The surface covered by the binder was a patch of strands and loops on a bacterial ubiquitin-like domain-containing protein. It included a tryptophan, several aliphatic side chains and a number of positively charged residues. The binder was a helical minibinder of 70 residues.

The target's sequence was: MTAPFVTNLRSGSDRPIQVGNGDGQVLRMRAQVASMWDAIRIDASPEATVREVKLAALERLVPDSFPPDQYAVKLRGFEVLDENSTVTDAGAVDGSIFLILDRRRRPTR

The binder began as: GVYELNEAIIDFDYDDISSKQLLKKIKKLKKKYGNDKKLKRMMNKFISVLEKGKSHYVPELSWEMKQEFN

Backbone model:
Amino acid sequence: MTAPFVTNLRSGSDRPIQVGNGDGQVLRMRAQVASMWDAIRIDASPEATVREVKLAALERLVPDSFPPDQYAVKLRGFEVLDENSTVTDAGAVDGSIFLILDRRRRPTR
Amino acid sequence: GVYELNEAIIDFDYDDISSKQLLKKIKKLKKKYGNDKKLKRMMNKFISVLEKGKSHYVPELSWEMKQEFN
């Protein structure tokens, strides 16, 4: 586990984070946390789970994040309820964006 | 400016406002910040997708905004 993921986390910035160990096929995805200005690129294998992508994105974008269950993932306007689904089963395609939302940050208006 | 637009988008992302309410807010912001050419172009993109009923494209435009105003 001295993998590129750890190196990407430390060096940060423009390099995509690798998620999963695909057979060379990757979905070039993006992830953003709604309350954060930064956004990241993720190269996910089709068999990577939504949870794996969420954890990778949170680790990069939200140091000292709350527990993962505190964050929802939306794809195309709908929350992914079964985060153990693969990204493709959840409906992700090449170029898809996951929107990560901190459930505690709903504004009271 | 751009932070005020982002605040409205966050409200939409959390389902606190509808796509129709987001559209109305963005149109008001466009009037308020009409002299900012870069921001106005971004707001027009949001207005276009919202008027076409394609609010599921809002996250892609939000990504573009965050890249452009970084």
């Amino acid at each position: 586990m001295t993998a590129p993921f750890v190196t990407n986390l430390r060096s940060g910035s423009d390099r995509p984070i690798q998620v999963g160990n695909g057979d060379g096929q990757v979905l070039r995805m993006r992830a953003q946390v709604a309350s954060m200005w930064d956004a990241i690129r993720i190269d996910a294998s089709p068999e990577a789970t939504v949870r794996e992508v969420k954890l990778a994105a949170l680790e990069r974008l939200v140091p000292d994040s709350f527990p993962p269950d505190q964050y929802a993932v939306k794809l195309r306007g709908f929350e992914v309820l079964d985060e153990n689904s693969t990204v493709t089963d959840a409906g992700a395609v090449d170029g898809s964006i996951f929107l990560i939302l901190d459930r505690r940050r709903r504004p009271t208006r | 400016g751009v932070y005020e637009l982002n605040e409205a988008i966050i409200d939409f992302d959390y389902d606190d406002i509808s796509s129709k309410q987001l559209l109305k807010k963005i149109k008001k912001l466009k009037k308020k910040y009409g002299n900012d050419k870069k921001l106005k172009r971004m707001m027009n993109k949001f207005i276009s997708v919202l008027e076409k009923g394609k609010s599921h494209y809002v996250p892609e435009l939000s990504w573009e905004m965050k890249q452009e105003f970084n």

Every structure, and every verdict on whether an edit helped or hurt binding, came from computation rather than measurement.

At the start, the binder's first helix ran from the target's Trp37 to its Leu99 and Leu101, and the following loop paired with the target's Lys74 and Arg106. The fourth helix met the target's Arg76, Arg30, Gln32 and Trp37.

The first design carried Y3F/D13A/S62Q/N70Y. The binder's Tyr3 had rested on the target's Trp37, and its Asp13 had touched Lys74 and Leu99, while its Ser62 and Asn70 had grazed Gln32 and Trp37, respectively. Against the start, this variant lost on predicted affinity. It could not be placed reliably on the target, so contacts offered no explanation.

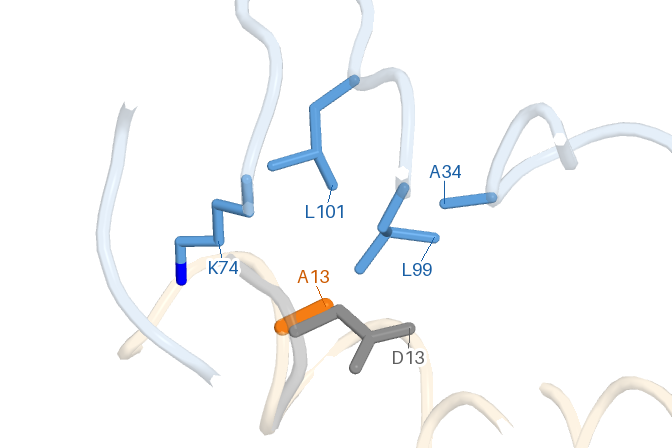
D13A is overlaid on the earlier pose near the target's Lys74 and Leu99, with the old side chain gray, the new one orange and target residues blue. These views use one predicted model apiece and draw its polar contacts as dashes; only those that persist from model to model count as bonds in the text.

Next came Y14L/K66M. Tyr14, on the binder's first helix, had lain against the target's Leu101, Asp102 and Arg106, hydrogen-bonding to the Asp102 backbone. Lys66, on the fourth, had touched the target's Trp37 and bonded to its Met36 backbone. Scoring suggested poorer binding, and no dependable pose emerged. Neither new side chain could form hydrogen bonds, which may have mattered.

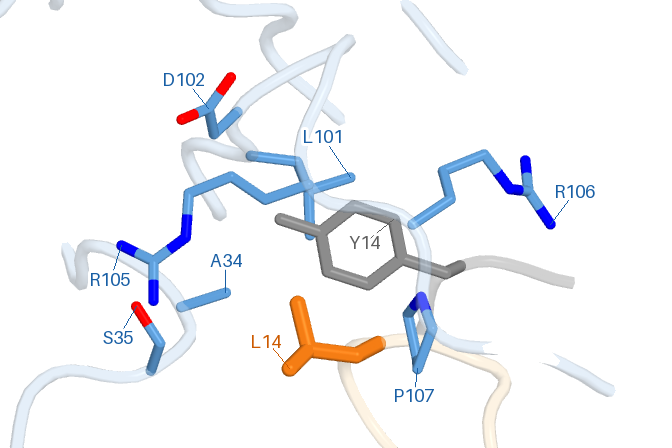
Y14L is shown with the target's Leu101, Asp102 and Arg106.

Y3F was then tried alone, where the binder's tyrosine met the target's Trp37. The binder was predicted to bind about as before. Phenylalanine kept that contact, suggesting that the hydroxyl was dispensable. The starting design stayed in place.

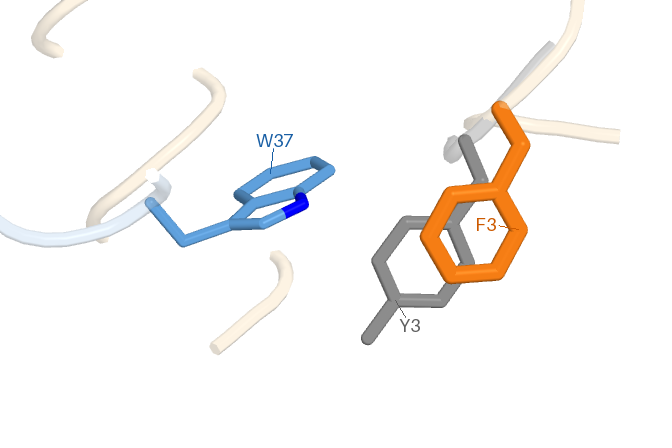
Y3F is shown beside the target's Trp37.

D16E/W63F changed a loop aspartate paired with the target's Arg106 and a fourth-helix tryptophan lying on its Arg30, Ala39, Ile40 and Arg41. This variant won on predicted affinity and became the best design so far. Glu16 made no lasting contact, while Phe63 settled against the target's Arg30, Gln32, Ala39 and Ile97. The binder's Ser62 gained a hydrogen bond to Gln32, and its His56 lost one to Arg76. The smaller ring may have fitted these strands better, though neither edit was tested alone.

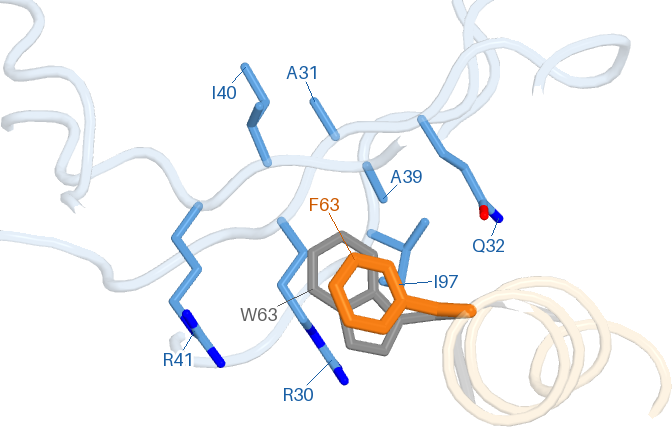
W63F is shown among the target's Arg30, Gln32, Ala39 and Ile97.

E60D shortened a fourth-helix glutamate that had leaned on the target's Arg30 and formed a salt bridge with it. Scoring suggested better binding, and the edit was kept. Asp60 held the bridge, while the binder's His56 regained its bond to Arg76, its Met65 reached Trp37 and its Asn70 bonded to Asp38. Perhaps the shorter acid let the whole helix sit more snugly.

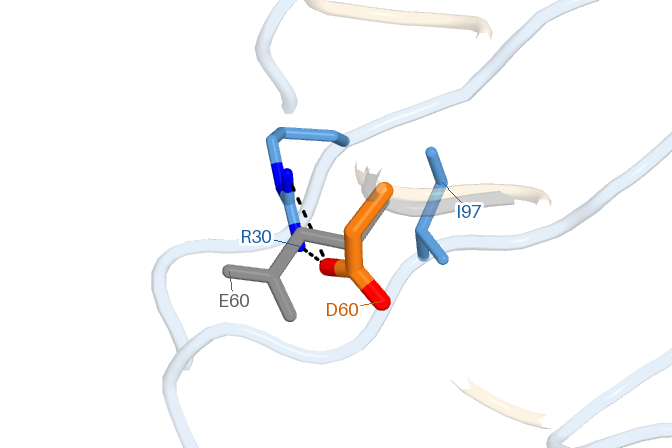
E60D is shown with the target's Arg30 and Ile97.

In I10E/Y14L/H56E/D60E, the binder gave up Ile10, which touched the target's Ala34 and Arg105, along with Tyr14 by Leu101 and Asp102, His56 on Arg76 and Asp60 on Arg30. It was now expected to bind far less readily, and its placement was uncertain. The set undid the helpful shortening at position 60 and put charge into a packing position, but the blame could not be divided.

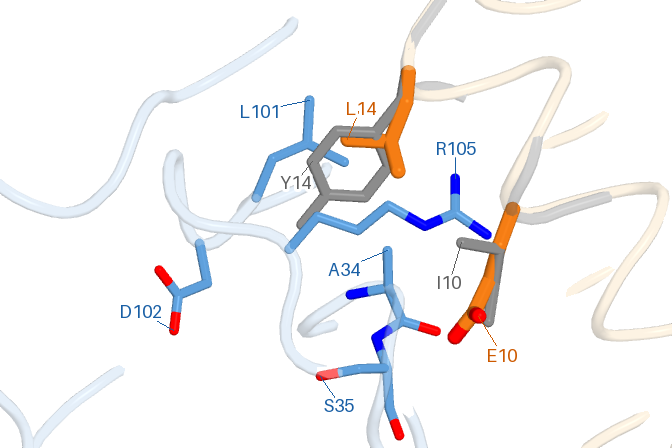
Y14L and I10E are overlaid on the earlier pose near the target's Ala34, Leu101, Asp102 and Arg105.

S62A removed the fourth-helix hydroxyl that bonded to the target's Gln32. Against the best design so far, it lost heavily on predicted affinity. Alanine only brushed Gln32, and the bond from the binder's Asn70 to Asp38 also disappeared. A well-placed hydrogen bond at position 62 seemed to help anchor the helix.

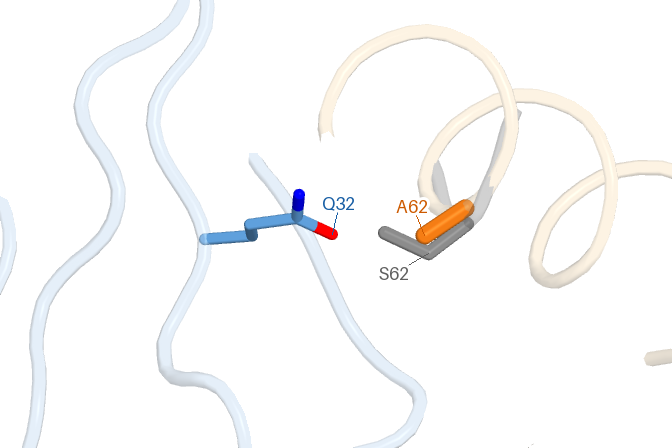
S62A is shown beside the target's Gln32.

The next design was D13F/E16Y/S62R/K66L. The binder's Asp13 had touched Lys74 and Leu99, its Glu16 had by now paired with Arg105, and its Ser62 had bonded to Gln32. Its Lys66 had rested on Trp37 while bonding to the target's Gln32 and the backbone of Val33, Ala34 and Met36. Scoring pointed to better binding, and all four edits were carried forward.

Arg62 took over the lysine's hydrogen-bond partners, and Leu66 lay against the target's Trp37 and Asp38. Phe13 kept the aspartate's contacts, Tyr16 bonded to the target's Arg106 backbone, and the binder's Asn70 let go of Asp38. One plausible reading was a division of labour, with arginine donating several hydrogen bonds to backbone carbonyls and leucine covering the tryptophan, though no edit could be credited individually.

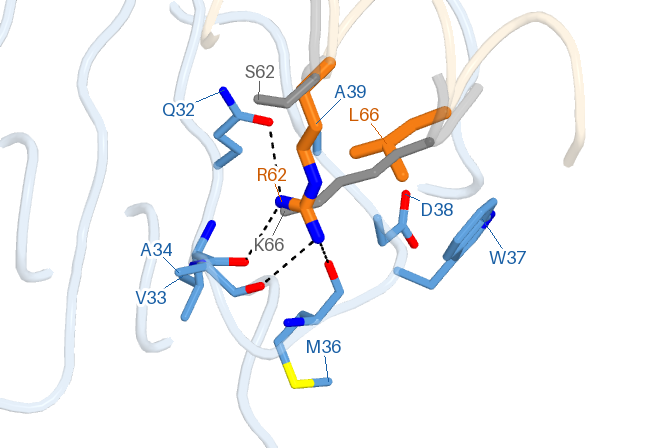
K66L and S62R are shown with the target's Gln32, Val33, Ala34, Met36 and Trp37.

I9V/Y16E/S19A/N70R followed. The binder's Ile9 and Ser19 had no regular partners on the target, its Tyr16 held the Arg106 backbone, and its terminal Asn70 skimmed Trp37 and Asp38. The binder was predicted to bind more readily, and this became the best design so far. Val9 and Ala19 stayed uninvolved, Glu16 paired with the target's Arg105, and Arg70 lightly touched its Asn8, Leu9, Arg10 and Trp37. The binder's Asn6 and Glu7 gained hydrogen bonds to Thr108 and Arg105, respectively. The set may have improved the grip on the target's basic tail.

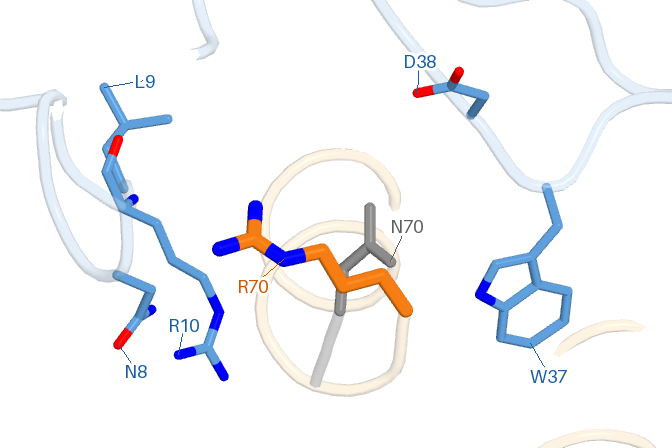
N70R is shown near the target's Asn8, Leu9, Arg10 and Trp37.

E16S replaced the loop glutamate paired with the target's Arg105. Against the best design so far, it lost on modelled affinity. Serine merely grazed the target's Arg106, the new bonds from the binder's Asn6 and Glu7 vanished, and its Ile10 left Ala34. Serine probably had neither the reach nor the charge to hold the tail.

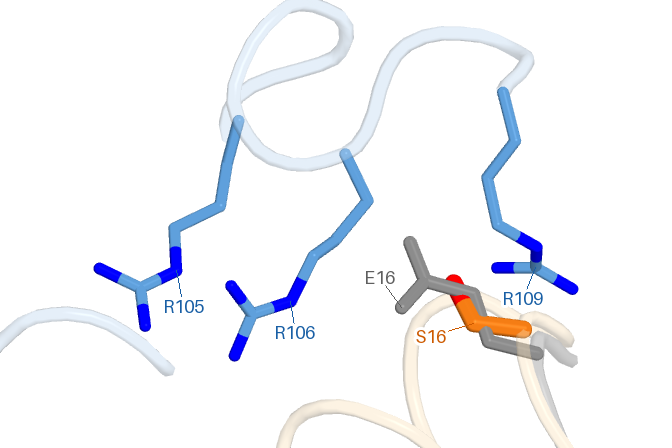
E16S is shown with the target's Arg105, Arg106 and Arg109.

R70D reversed the charge of the binder's end residue, which had only glancing contact with the target's Asn8 through Arg10 and Trp37. Scoring suggested poorer binding. Asp70 just brushed Trp37, and the first helix lost contacts with the target's Arg105 and Thr108. Repulsion from the target's nearby Asp38 was possible, but such faint local contacts explained little.

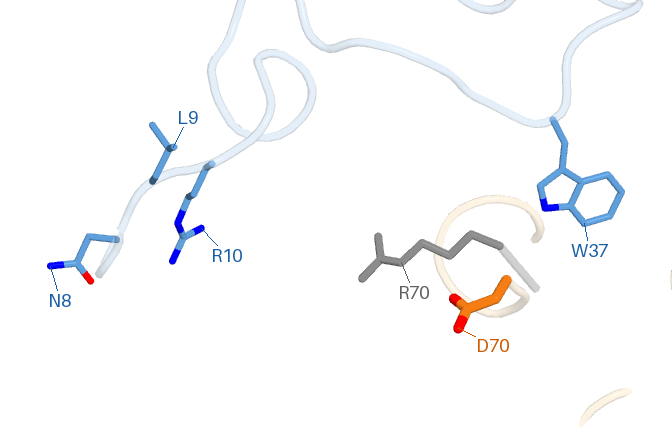
R70D is shown near the target's Asn8, Leu9, Arg10 and Trp37.

P59K altered a fourth-helix proline whose backbone bonded to the target's Gln32. The binder was now expected to bind much less readily. Lys59 kept the bond and, along with the binder's Asp60, reached the target's Ile97, yet the binder's Asn6 and Glu7 lost their links to the tail. Proline's rigid ring may have set a geometry that let both helices engage.

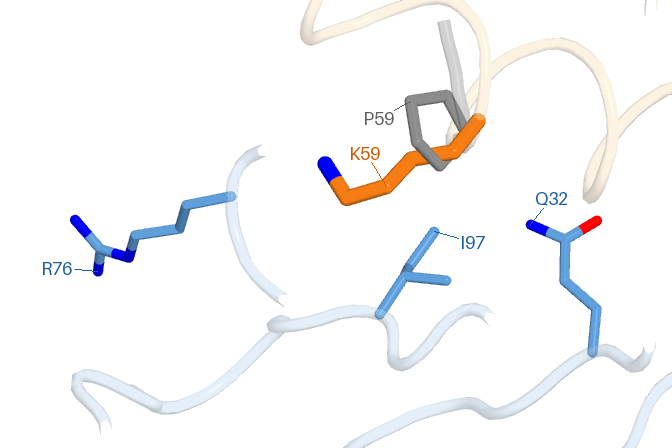
P59K is shown among the target's Gln32, Arg76 and Ile97.

Then came N6Y/F13M/L66K/R70Q. The binder's Asn6 had touched Trp37 and Thr108, its Phe13 Lys74 and Leu99, and its Leu66 Trp37 and Asp38, while its Arg70 skimmed the target around Leu9. This variant lost by a wide margin on predicted affinity. Without a trustworthy pose, the cause remained open.

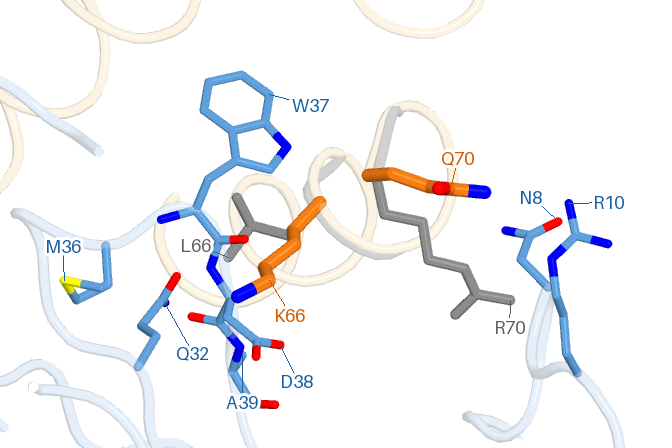
L66K and R70Q are overlaid on the earlier pose near the target's Arg10, Trp37 and Asp38.

Y14E/F63V removed two binder rings, Tyr14 from the target's Leu101, Asp102 and Arg105, and Phe63 from its Arg30, Ala39, Arg41 and Ile97. Scoring suggested far poorer binding. Glu14 scarcely reached the target's Arg104, Val63 stayed in roughly the old site, and the binder's Asn6 and Glu7 released the tail. Lost aromatic packing was a likely cause, at either position or both.

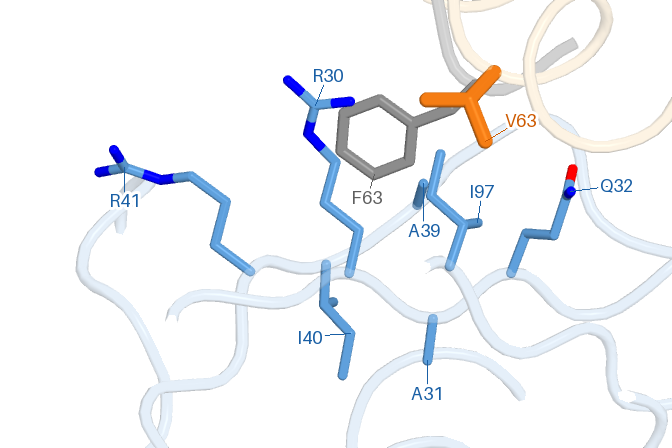
F63V is shown among the target's Arg30, Ala39, Arg41 and Ile97.

D15Y/E16D/D60T/L66K changed the acids paired with the target's Lys74, Arg105 and Arg30, respectively, and the leucine on its Trp37 and Asp38. The binder was predicted to bind far less readily, and no clear arrangement was found. Removing two acids from opposite a basic surface may have contributed.

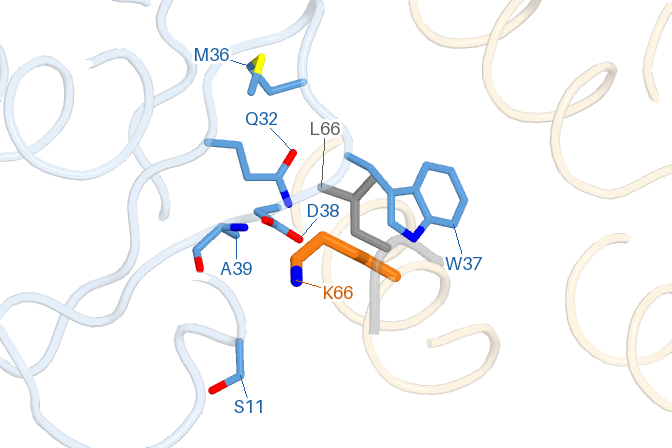
L66K is shown with the target's Met36, Trp37 and Asp38.

In E16Y/M42F/R62N/R70N, the outgoing binder residues were Glu16, paired with Arg105; Met42, on the third helix without a stable target partner; Arg62, bonded to Gln32 and the backbone beyond it; and the lightly touching Arg70. Against the best design so far, the variant lost badly on computed affinity. Its pose was unresolved, though asparagine was plausibly too short to reproduce the bonds of Arg62.

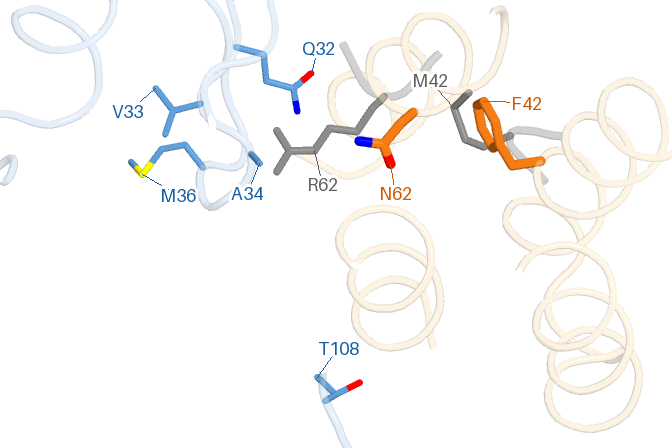
R62N and M42F are shown with the target's Gln32, Val33, Ala34 and Met36.

E7Q/I10M/D11W/E64L replaced three first-helix residues gathered around the target's Arg105, two forming salt bridges and Ile10 also touching Ala34. The binder's Glu64 had made no consistent contact. Scoring indicated much poorer binding. Gln7 and Leu64 found no partner, Met10 kept only Ala34, and Trp11 met the target's Pro107, while the binder's Tyr14 and Glu16 shifted to Arg106. Dismantling the acidic cluster around Arg105 probably cost more than these contacts returned.

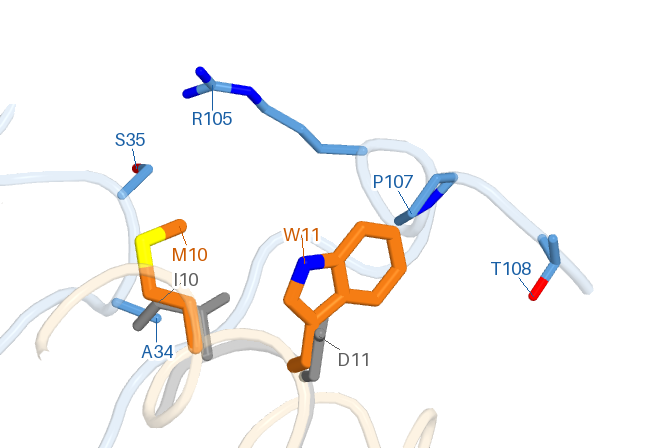
I10M and D11W are shown with the target's Ala34, Arg105 and Pro107.

I10E/S48K/H56E/L66K changed the binder's Ile10 on Ala34 and Arg105, its unengaged Ser48, its His56 on Arg76 and its Leu66 on Trp37 and Asp38. The binder was expected to bind much less readily. Lys48 stayed unengaged, while Glu10, Glu56 and Lys66 formed salt bridges with the target's Arg106, Arg76 and Asp38, respectively. However, the binder's Tyr3 left Trp37, and its Asn6 and Glu7 lost hydrogen bonds to the tail. Charged groups must shed water to pair, so the new bridges may have repaid too little.

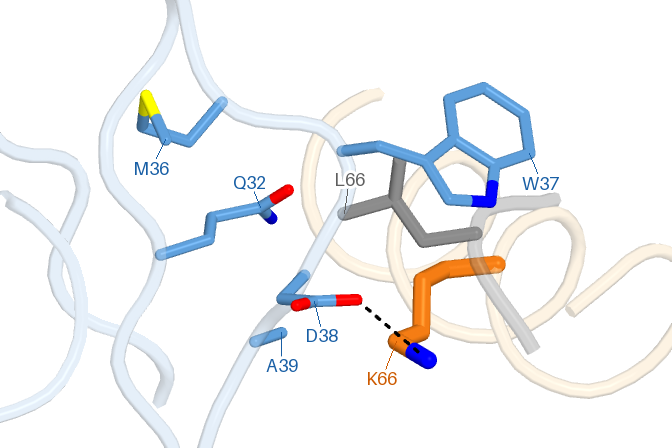
L66K is shown beside the target's Trp37 and Asp38.

The best design overall was the one reached with I9V/Y16E/S19A/N70R. It differed from the start by I9V/D13F/D16E/S19A/E60D/S62R/W63F/K66L/N70R and was predicted to bind far better, with a confidently modelled interface.

Its sequence was: GVYELNEAVIDFFYDEISAKQLLKKIKKLKKKYGNDKKLKRMMNKFISVLEKGKSHYVPDLRFEMLQEFR

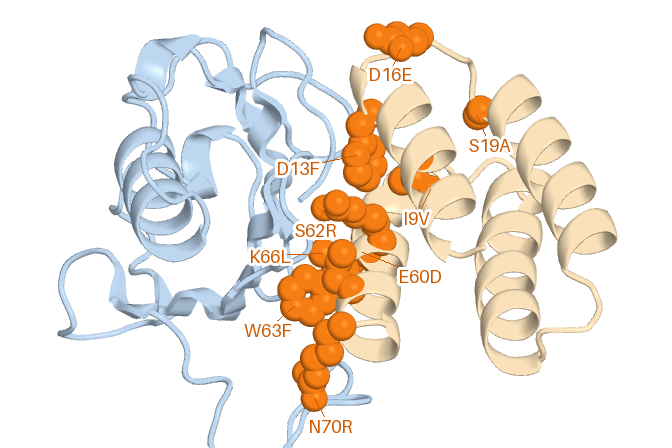
The whole final complex is shown with the target pale blue, the binder pale orange and the side chains that differ from the start as orange spheres.

For this target, the predictions favored acids facing its basic residues: the binder's Glu7, Asp11 and Glu16 around Arg105, its Asp15 at Lys74, and its Asp60, in preference to glutamate, at Arg30. They favored packing between those charges, with either aromatic ring tried at binder position 3 and leucine at 66 on Trp37, isoleucine at 10 on Ala34, phenylalanine at 13 on Leu99, tyrosine at 14 on Leu101, and phenylalanine at 63 by Ile97. The preferred binder also had histidine at 56, proline at 59, a hydrogen-bond donor at 62 that reached the target's Gln32, and arginine rather than aspartate at 70.

The evidence was cleanest at positions 3, 16, 59, 60, 62 and 70, which were edited singly, while the rest came from contacts and grouped edits. The predictions disfavored serine at 16, lysine at 59 and alanine at 62, as well as designs that removed Tyr14, broke up the acids around the target's Arg105, or traded hydrophobic packing for extra salt bridges.